# Fitting a minibinder to orotate phosphoribosyltransferase

Two helices and their neighbouring loops form most of the surface that this 63-residue, three-helix binder covers on bacterial orotate phosphoribosyltransferase. The site mixes acidic and basic side chains with small hydrophobic patches.

Target sequence: MAKEPELRTDLADLLCERSVKTGDFELASGKTASVYVDVKKTVLTGHGATLVGRGLWQLVQHASAEASGVGGLTLGADPLVTAISMAAWEEGRDLAAVIVRKEAKGHGTQQYLERPDSLSEGDEVVAIDDVITTGGSTLDAIERMRDAGLVVRHAVCVVDREDVGAERLAEAGVEMHRLFTLSELLEFSGQK

Starting binder: QEFSDYDIEEFRKDLEWLERKKRKAEEAGDEAGVAKYEDAIAILEQNYKDPGILEAVLAYLAQ

Backbone model:
Amino acid sequence: MAKEPELRTDLADLLCERSVKTGDFELASGKTASVYVDVKKTVLTGHGATLVGRGLWQLVQHASAEASGVGGLTLGADPLVTAISMAAWEEGRDLAAVIVRKEAKGHGTQQYLERPDSLSEGDEVVAIDDVITTGGSTLDAIERMRDAGLVVRHAVCVVDREDVGAERLAEAGVEMHRLFTLSELLEFSGQK
Amino acid sequence: QEFSDYDIEEFRKDLEWLERKKRKAEEAGDEAGVAKYEDAIAILEQNYKDPGILEAVLAYLAQ
Repeated sequence: MAKEPELRTDLADLLCERSVKTGDFELASGKTASVYVDVKKTVLTGHGATLVGRGLWQLVQHASAEASGVGGLTLGADPLVTAISMAAWEEGRDLAAVIVRKEAKGHGTQQYLERPDSLSEGDEVVAIDDVITTGGSTLDAIERMRDAGLVVRHAVCVVDREDVGAERLAEAGVEMHRLFTLSELLEFSGQK
Repeated sequence: QEFSDYDIEEFRKDLEWLERKKRKAEEAGDEAGVAKYEDAIAILEQNYKDPGILEAVLAYLAQ
């Protein structure tokens, strides 16, 4: 939910140019194309990281103005949580960034998290993902952050594939927010 | 193509959750819900990012 018209337009243009690809798979069922979204093609550049970070930061603030941090599952969320924290710093907010591992590191109660010392038990963190389809991996990250004592009530993604993710996250007490739906991006690209 | 244990387990959990939701929709006579979960299962099984993950999961489970 970007507030600035130029930011939203520039970001949509960049995502459509770099991250949204239509496949050439021909299906016997009559379906003609598949759509593939790889946010890394946008966010692993300075321009893309800057726009995505600012857009997501606005959405994080809308979801939870008092959140202490943002966190998500490696690798897709790694550049996102840093980009968001940098955007927050532009406004004087020293937002924590959390990387959630797929495999545990060593021992301890926070064996799945890479995080700054500024984050405390009971602090709220907004979950971040690049693309949400089923919500399964997003929920894994949320559960690992909750197990470490963090409060997670919101998830924010760059692209919502408009599948079952919102329903699945809601069952876990998590409200899902998106910068764009896939339908919105396809409309911006000028579908015919 | 090789899939990590995480990828295989994630796919299995997604499919299990969707099949359970579909079954509940069937029992409730919720035709729109059944169609929704059938579409989600089809998308999951097609998995354009990781072709062949369904076959890898089935092989893993057959051990």

All structures and binding outcomes here come from computation, not measurement. Target residues are labelled as such, and all others belong to the binder. Each variant is built on and compared with the running best, initially the starting binder.

## p.Lys36Arg and p.Ala40Tyr

What do two larger side chains do in helix 2?

Result: Predicted affinity falls sharply. Lys36 forms a salt bridge with target Glu167, and Ala40 grazes target Asp163 and Val164. Tyrosine may crowd that space, but the variant cannot be placed reliably.

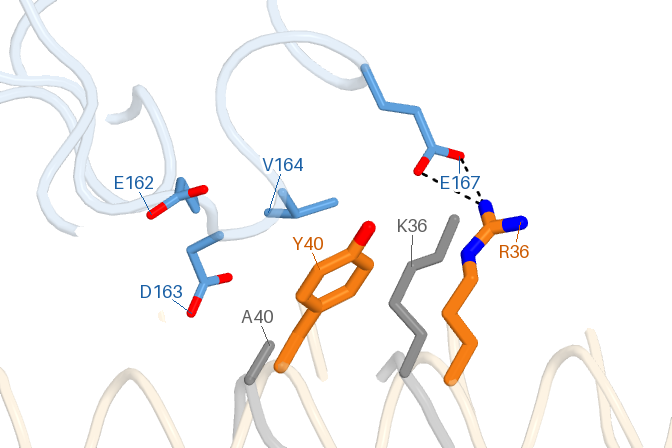
Substitutions p.Ala40Tyr and p.Lys36Arg near target Asp163, Val164 and Glu167, with old side chains gray, new ones orange and target residues blue. These views use one predicted model apiece and draw its polar contacts as dashes; the text follows the consensus of the predictions, so the two can differ.

## p.Lys13Thr and p.Tyr48Phe

What if helix 1 gives up a charge and helix 2 a hydroxyl?

Result: The pair is predicted to be severely damaging, leaving the binding mode uncertain. Tyr48 has no lasting target contact, so removing the salt bridge from Lys13 to target Asp140 is the more obvious suspect.

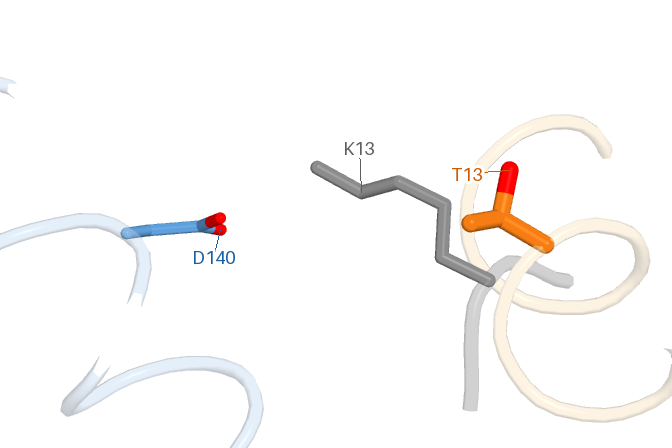
Substitution p.Lys13Thr, overlaid on the earlier pose, beside target Asp140.

## p.Tyr37Trp and p.Leu44Phe

How does helix 2 respond to more aromatic bulk?

Result: This is a poorer predicted binder. Trp37 keeps tyrosine's packing against target Val164 but loses its packing and hydrogen bond with target Glu167. Phe44 meets target Thr134 more fully than leucine, yet the binder shifts, and Tyr6 and Glu10 lose hydrogen bonds.

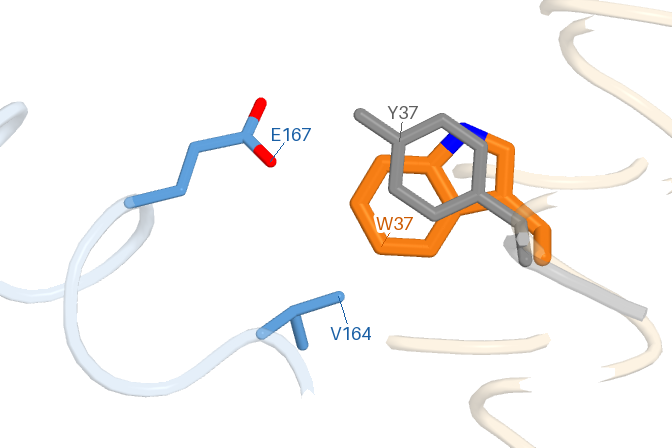
Substitution p.Tyr37Trp beside target Val164 and Glu167.

## p.Tyr6Lys, p.Leu18Val and p.Lys21Asn

What follows from three substitutions along helix 1?

Result: They are predicted to impair binding greatly, and no dependable complex emerges. In the running best, Tyr6 contacts target Leu73, Lys102 and Asp140, Leu18 touches target Val164, and Lys21 pairs with target Glu167 and Glu171. Disturbing any of these could matter.

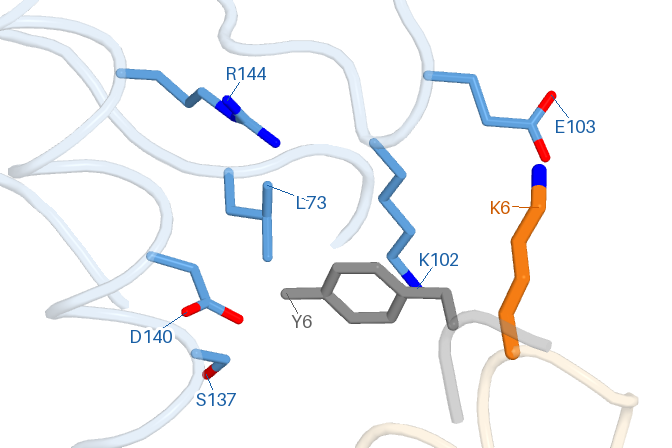
Substitution p.Tyr6Lys near target Leu73, Lys102 and Asp140.

## p.Glu10Met, p.Ala35Gln and p.Leu61Ala

How does one substitution in each helix fare?

Result: Predicted affinity rises, and all three enter the running best. Glu10 hydrogen-bonds to the backbone of target Ser137, whereas Met10 rests against target Asp140, possibly easing repulsion between acids. Trp17 gains a hydrogen bond to target Glu171, while Lys13 loses its salt bridge. Positions 35 and 61 lie off the interface, but may share the credit.

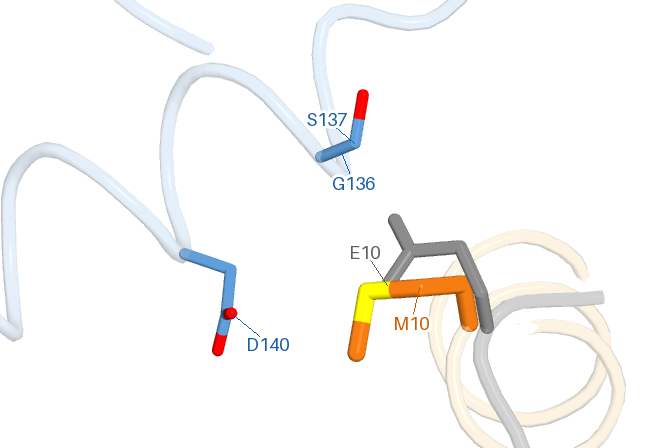
Substitution p.Glu10Met beside target Gly136, Ser137 and Asp140.

## p.Met10Tyr, p.Asp14Gln and p.Leu18Val

What happens when successive turns of helix 1 change?

Result: The variant is a much poorer predicted binder, with no trustworthy placement. Asp14 hydrogen-bonds to target Thr134 and makes a salt bridge with target Arg168, which neutral glutamine cannot reproduce. Altered packing at positions 10 and 18 may contribute.

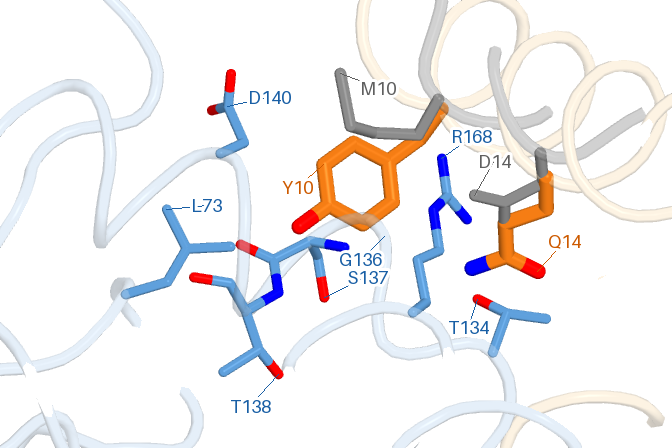
Substitutions p.Asp14Gln and p.Met10Tyr, overlaid on the earlier pose, near target Thr134, Asp140 and Arg168.

## p.Ile53Phe, p.Leu58Tyr and p.Ala62Thr

Do larger side chains in helix 3 matter?

Result: They are predicted to be tolerated, with no clear gain, so the running best stands. These positions make no persistent target contact before or after.

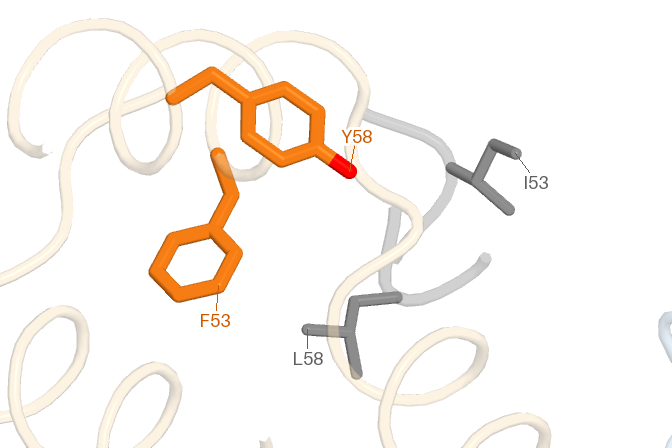
Substitutions p.Leu58Tyr and p.Ile53Phe, with the old binder overlaid on the new pose and no target residue nearby.

## p.Lys13Arg and p.Lys36Glu

What if one lysine keeps its charge and another reverses it?

Result: Predicted affinity falls steeply, and the complex is poorly defined. Lys13 only brushes target Asp140 and Arg168, but Lys36 pairs with target Glu167, where glutamate probably turns attraction into repulsion.

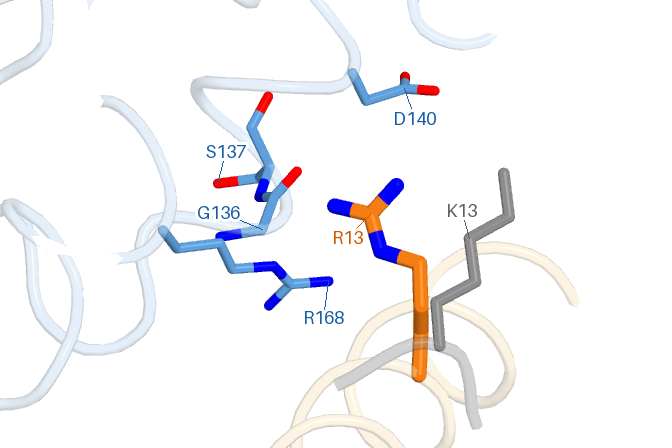
Substitution p.Lys13Arg, overlaid on the earlier pose, near target Asp140 and Arg168.

## p.Tyr6Leu and p.Ala61Asp

How do substitutions near the binder's two ends fare?

Result: They are predicted to be highly damaging. Leu6 touches target Lys102 and Glu103, giving up tyrosine's contacts with target Leu73 and Asp140, including a hydrogen bond. The binder moves, and Met10 slides from target Asp140 to target Ser137. Position 61 stays off the interface, making Leu6 the likelier cause.

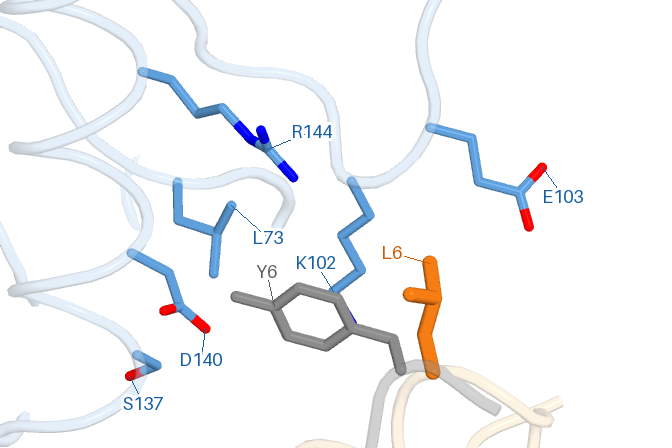
Substitution p.Tyr6Leu near target Leu73, Lys102, Glu103 and Asp140.

## p.Gln46Tyr, p.Leu58Phe and p.Ala61Val

What does extra bulk in helices 2 and 3 bring?

Result: Predicted affinity is essentially unchanged, and the running best stays. Gln46 skims target Glu26 and Leu27, while Tyr46 leans on target Phe25 without evident benefit. Positions 58 and 61 remain outside the interface.

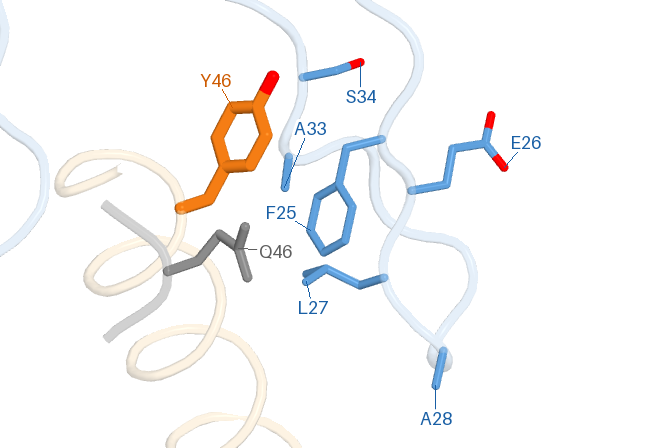
Substitution p.Gln46Tyr beside target Phe25, Glu26 and Leu27.

## p.Asn47Asp and p.Pro51Ala

What if the end of helix 2 gains an acid and loses a proline?

Result: The pair is predicted to be advantageous and joins the running best. Asn47 has no regular target partner, but Asp47 forms a salt bridge with target Arg161, a plausible source of the gain. Ala51, like the proline, makes no lasting contact, though it may suit the helix better.

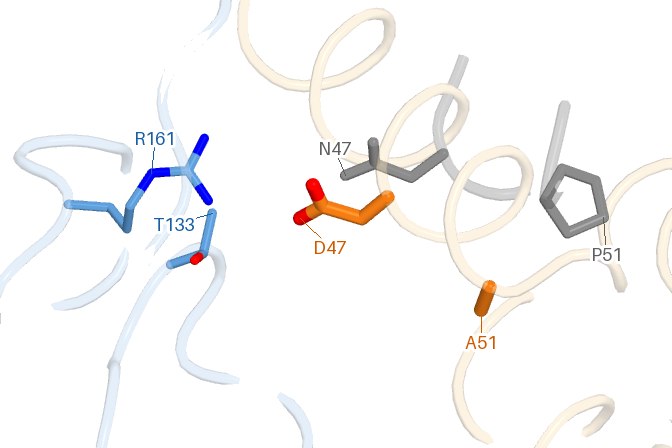
Substitutions p.Asn47Asp and p.Pro51Ala with target Thr133 and Arg161.

## p.Ala40Leu and p.Gln46Asn

How does helix 2 take one longer and one shorter side chain?

Result: This is a far poorer predicted binder. Asn46 keeps glutamine's contact with target Phe25. Leu40 presses on target Asp163, which alanine only grazes, and may wedge the surfaces apart. Although Ile43 reaches target Ala33, Lys36 and Asp47 lose their salt bridges and Tyr37 loses packing against target Glu167.

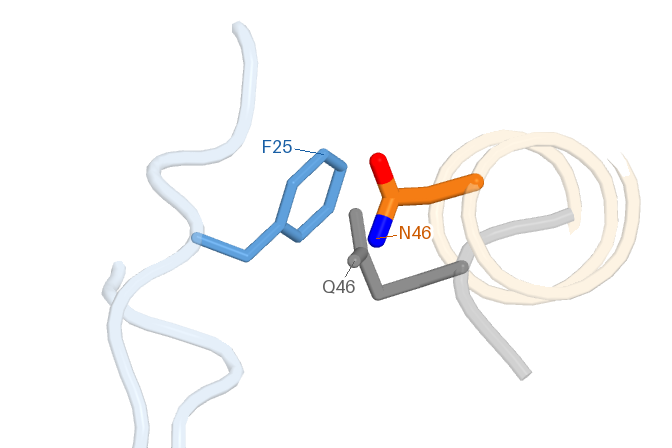
Substitution p.Gln46Asn beside target Phe25.

## p.Ala42Met and p.Gln46Asp

What do methionine and aspartate do one turn apart in helix 2?

Result: They are predicted to impair binding. Ala42 lightly touches target Phe25 and Leu27, and Gln46 rests on target Phe25. Neither replacement holds a contact, perhaps partly because a short, charged side chain suits this hydrophobic patch poorly.

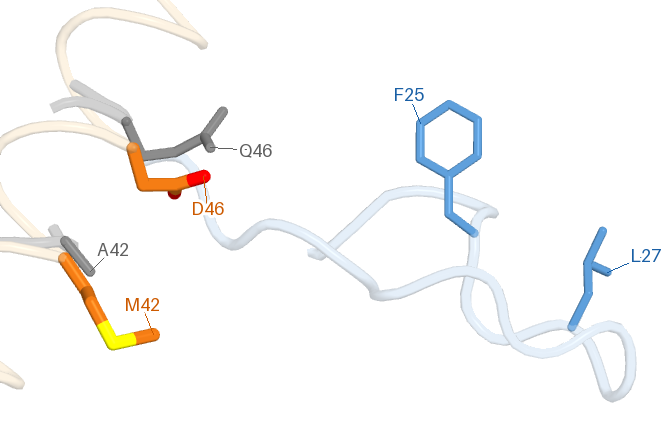
Substitutions p.Gln46Asp and p.Ala42Met near target Phe25 and Leu27.

## p.Ala40Arg and p.Gln46Tyr

What if helix 2 gains a positive charge and a ring?

Result: Predicted affinity falls a long way. Arg40 pairs with target Asp163, Arg20 pairs with target Glu171, and position 46 trades target Phe25 for target Ser29. However, the binder shifts, pulling Leu18 and Tyr37 off target Val164. Since Tyr46 is tolerated in an earlier variant, bulk at position 40 is the likelier problem.

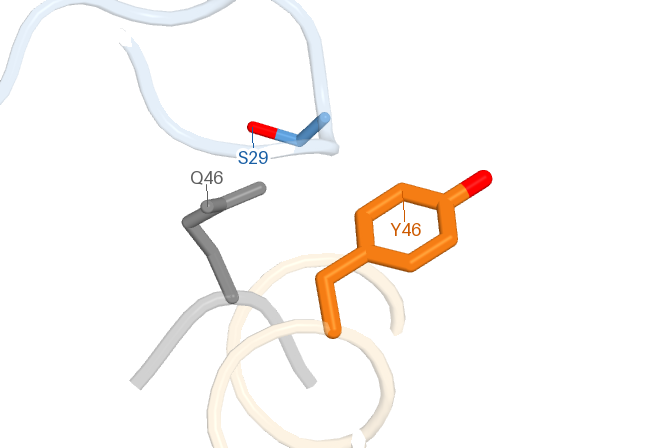
Substitution p.Gln46Tyr beside target Ser29, with the old binder overlaid on the new pose.

## p.Trp17Asn and p.Tyr37Ile

What happens when helices 1 and 2 each exchange an aromatic residue?

Result: The change is predicted to be very damaging, with no credible docking arrangement. Both original rings cover target Val164 and Glu167 and donate hydrogen bonds to target glutamates. The smaller replacements probably cannot do both jobs.

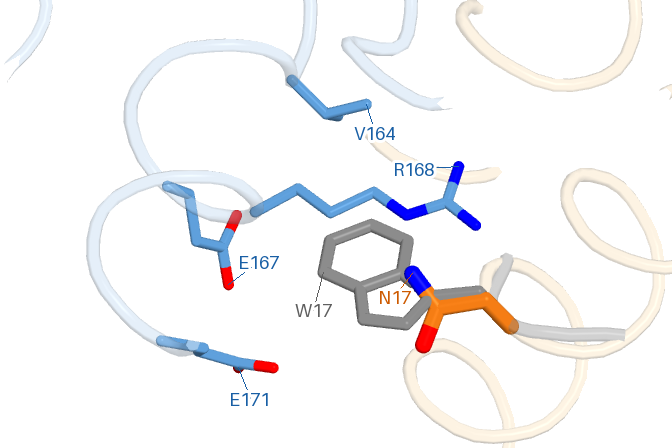
Substitution p.Trp17Asn, overlaid on the earlier pose, near target Val164, Glu167, Arg168 and Glu171.

## p.Leu18Ile and p.Val57Ala

How do reshaped aliphatic side chains in helices 1 and 3 fare?

Result: They are predicted to improve binding, and both are carried forward. Ile18 gives up leucine's contact with target Val164 and just brushes target Thr134. Ala40 now settles against target Val164, and Asp7 pairs with target Lys102. Position 57 stays off the interface, so the benefit may come indirectly from repacking.

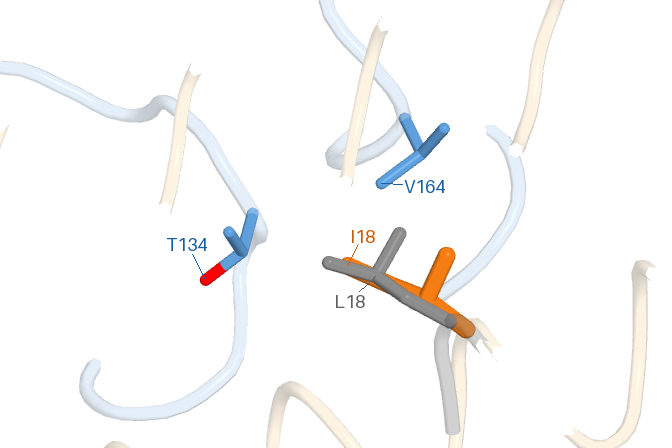
Substitution p.Leu18Ile near target Thr134 and Val164.

## p.Met10Gln and p.Arg12Lys

What do an amide and a different basic residue do in helix 1?

Result: Predicted affinity holds about level, and the running best is retained. Met10 now contacts target Gly136, Ser137 and Asp140, while Gln10 keeps only the first, suggesting that methionine's extra packing is dispensable. Neither residue at position 12 engages the target steadily.

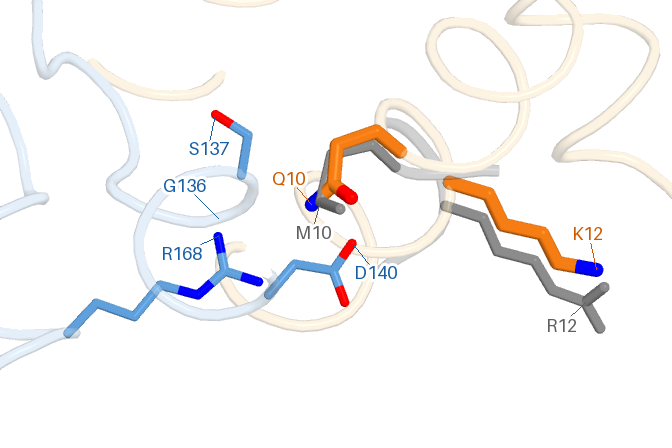
Substitutions p.Met10Gln and p.Arg12Lys with target Gly136, Ser137 and Asp140.

## The final design and what the target wants

The overall best carries p.Glu10Met, p.Leu18Ile, p.Ala35Gln, p.Asn47Asp, p.Pro51Ala, p.Val57Ala and p.Leu61Ala. It is a far better predicted binder than the start, with a confidently modelled interface.

Final binder: QEFSDYDIEMFRKDLEWIERKKRKAEEAGDEAGVQKYEDAIAILEQDYKDAGILEAALAYAAQ

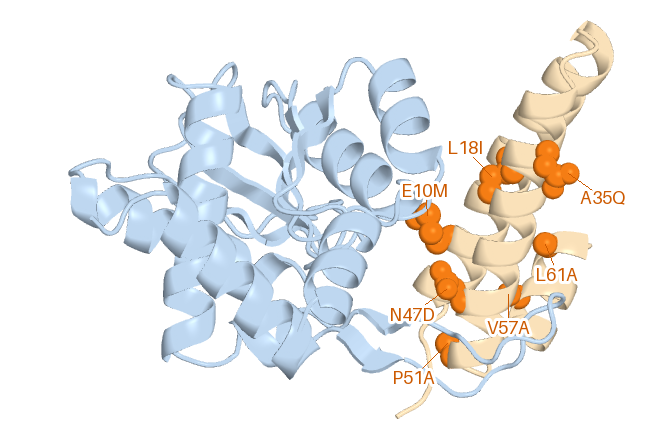
The final complex, with the target pale blue, the binder pale orange and side chains that differ from the start as orange spheres.

The predictions favor aromatic side chains that both pack and hydrogen-bond: Tyr6 at target Leu73, Lys102 and Asp140, and Trp17 and Tyr37 around target Val164, Glu167 and Glu171. Complementary charges surround them. Asp7, Asp14 and Asp47 meet target Lys102, Arg168 and Arg161, respectively. Lys13 meets target Asp140, while Lys21 and Lys36 share target Glu167.

They also favor a small alanine at position 40 and a flexible, uncharged methionine or glutamine at position 10, while helix 3 accepts several replacements. Because every variant combines substitutions, individual roles remain inferences. On that basis, avoid enlarging position 40, replacing the three interface aromatics, or removing or reversing the paired charges.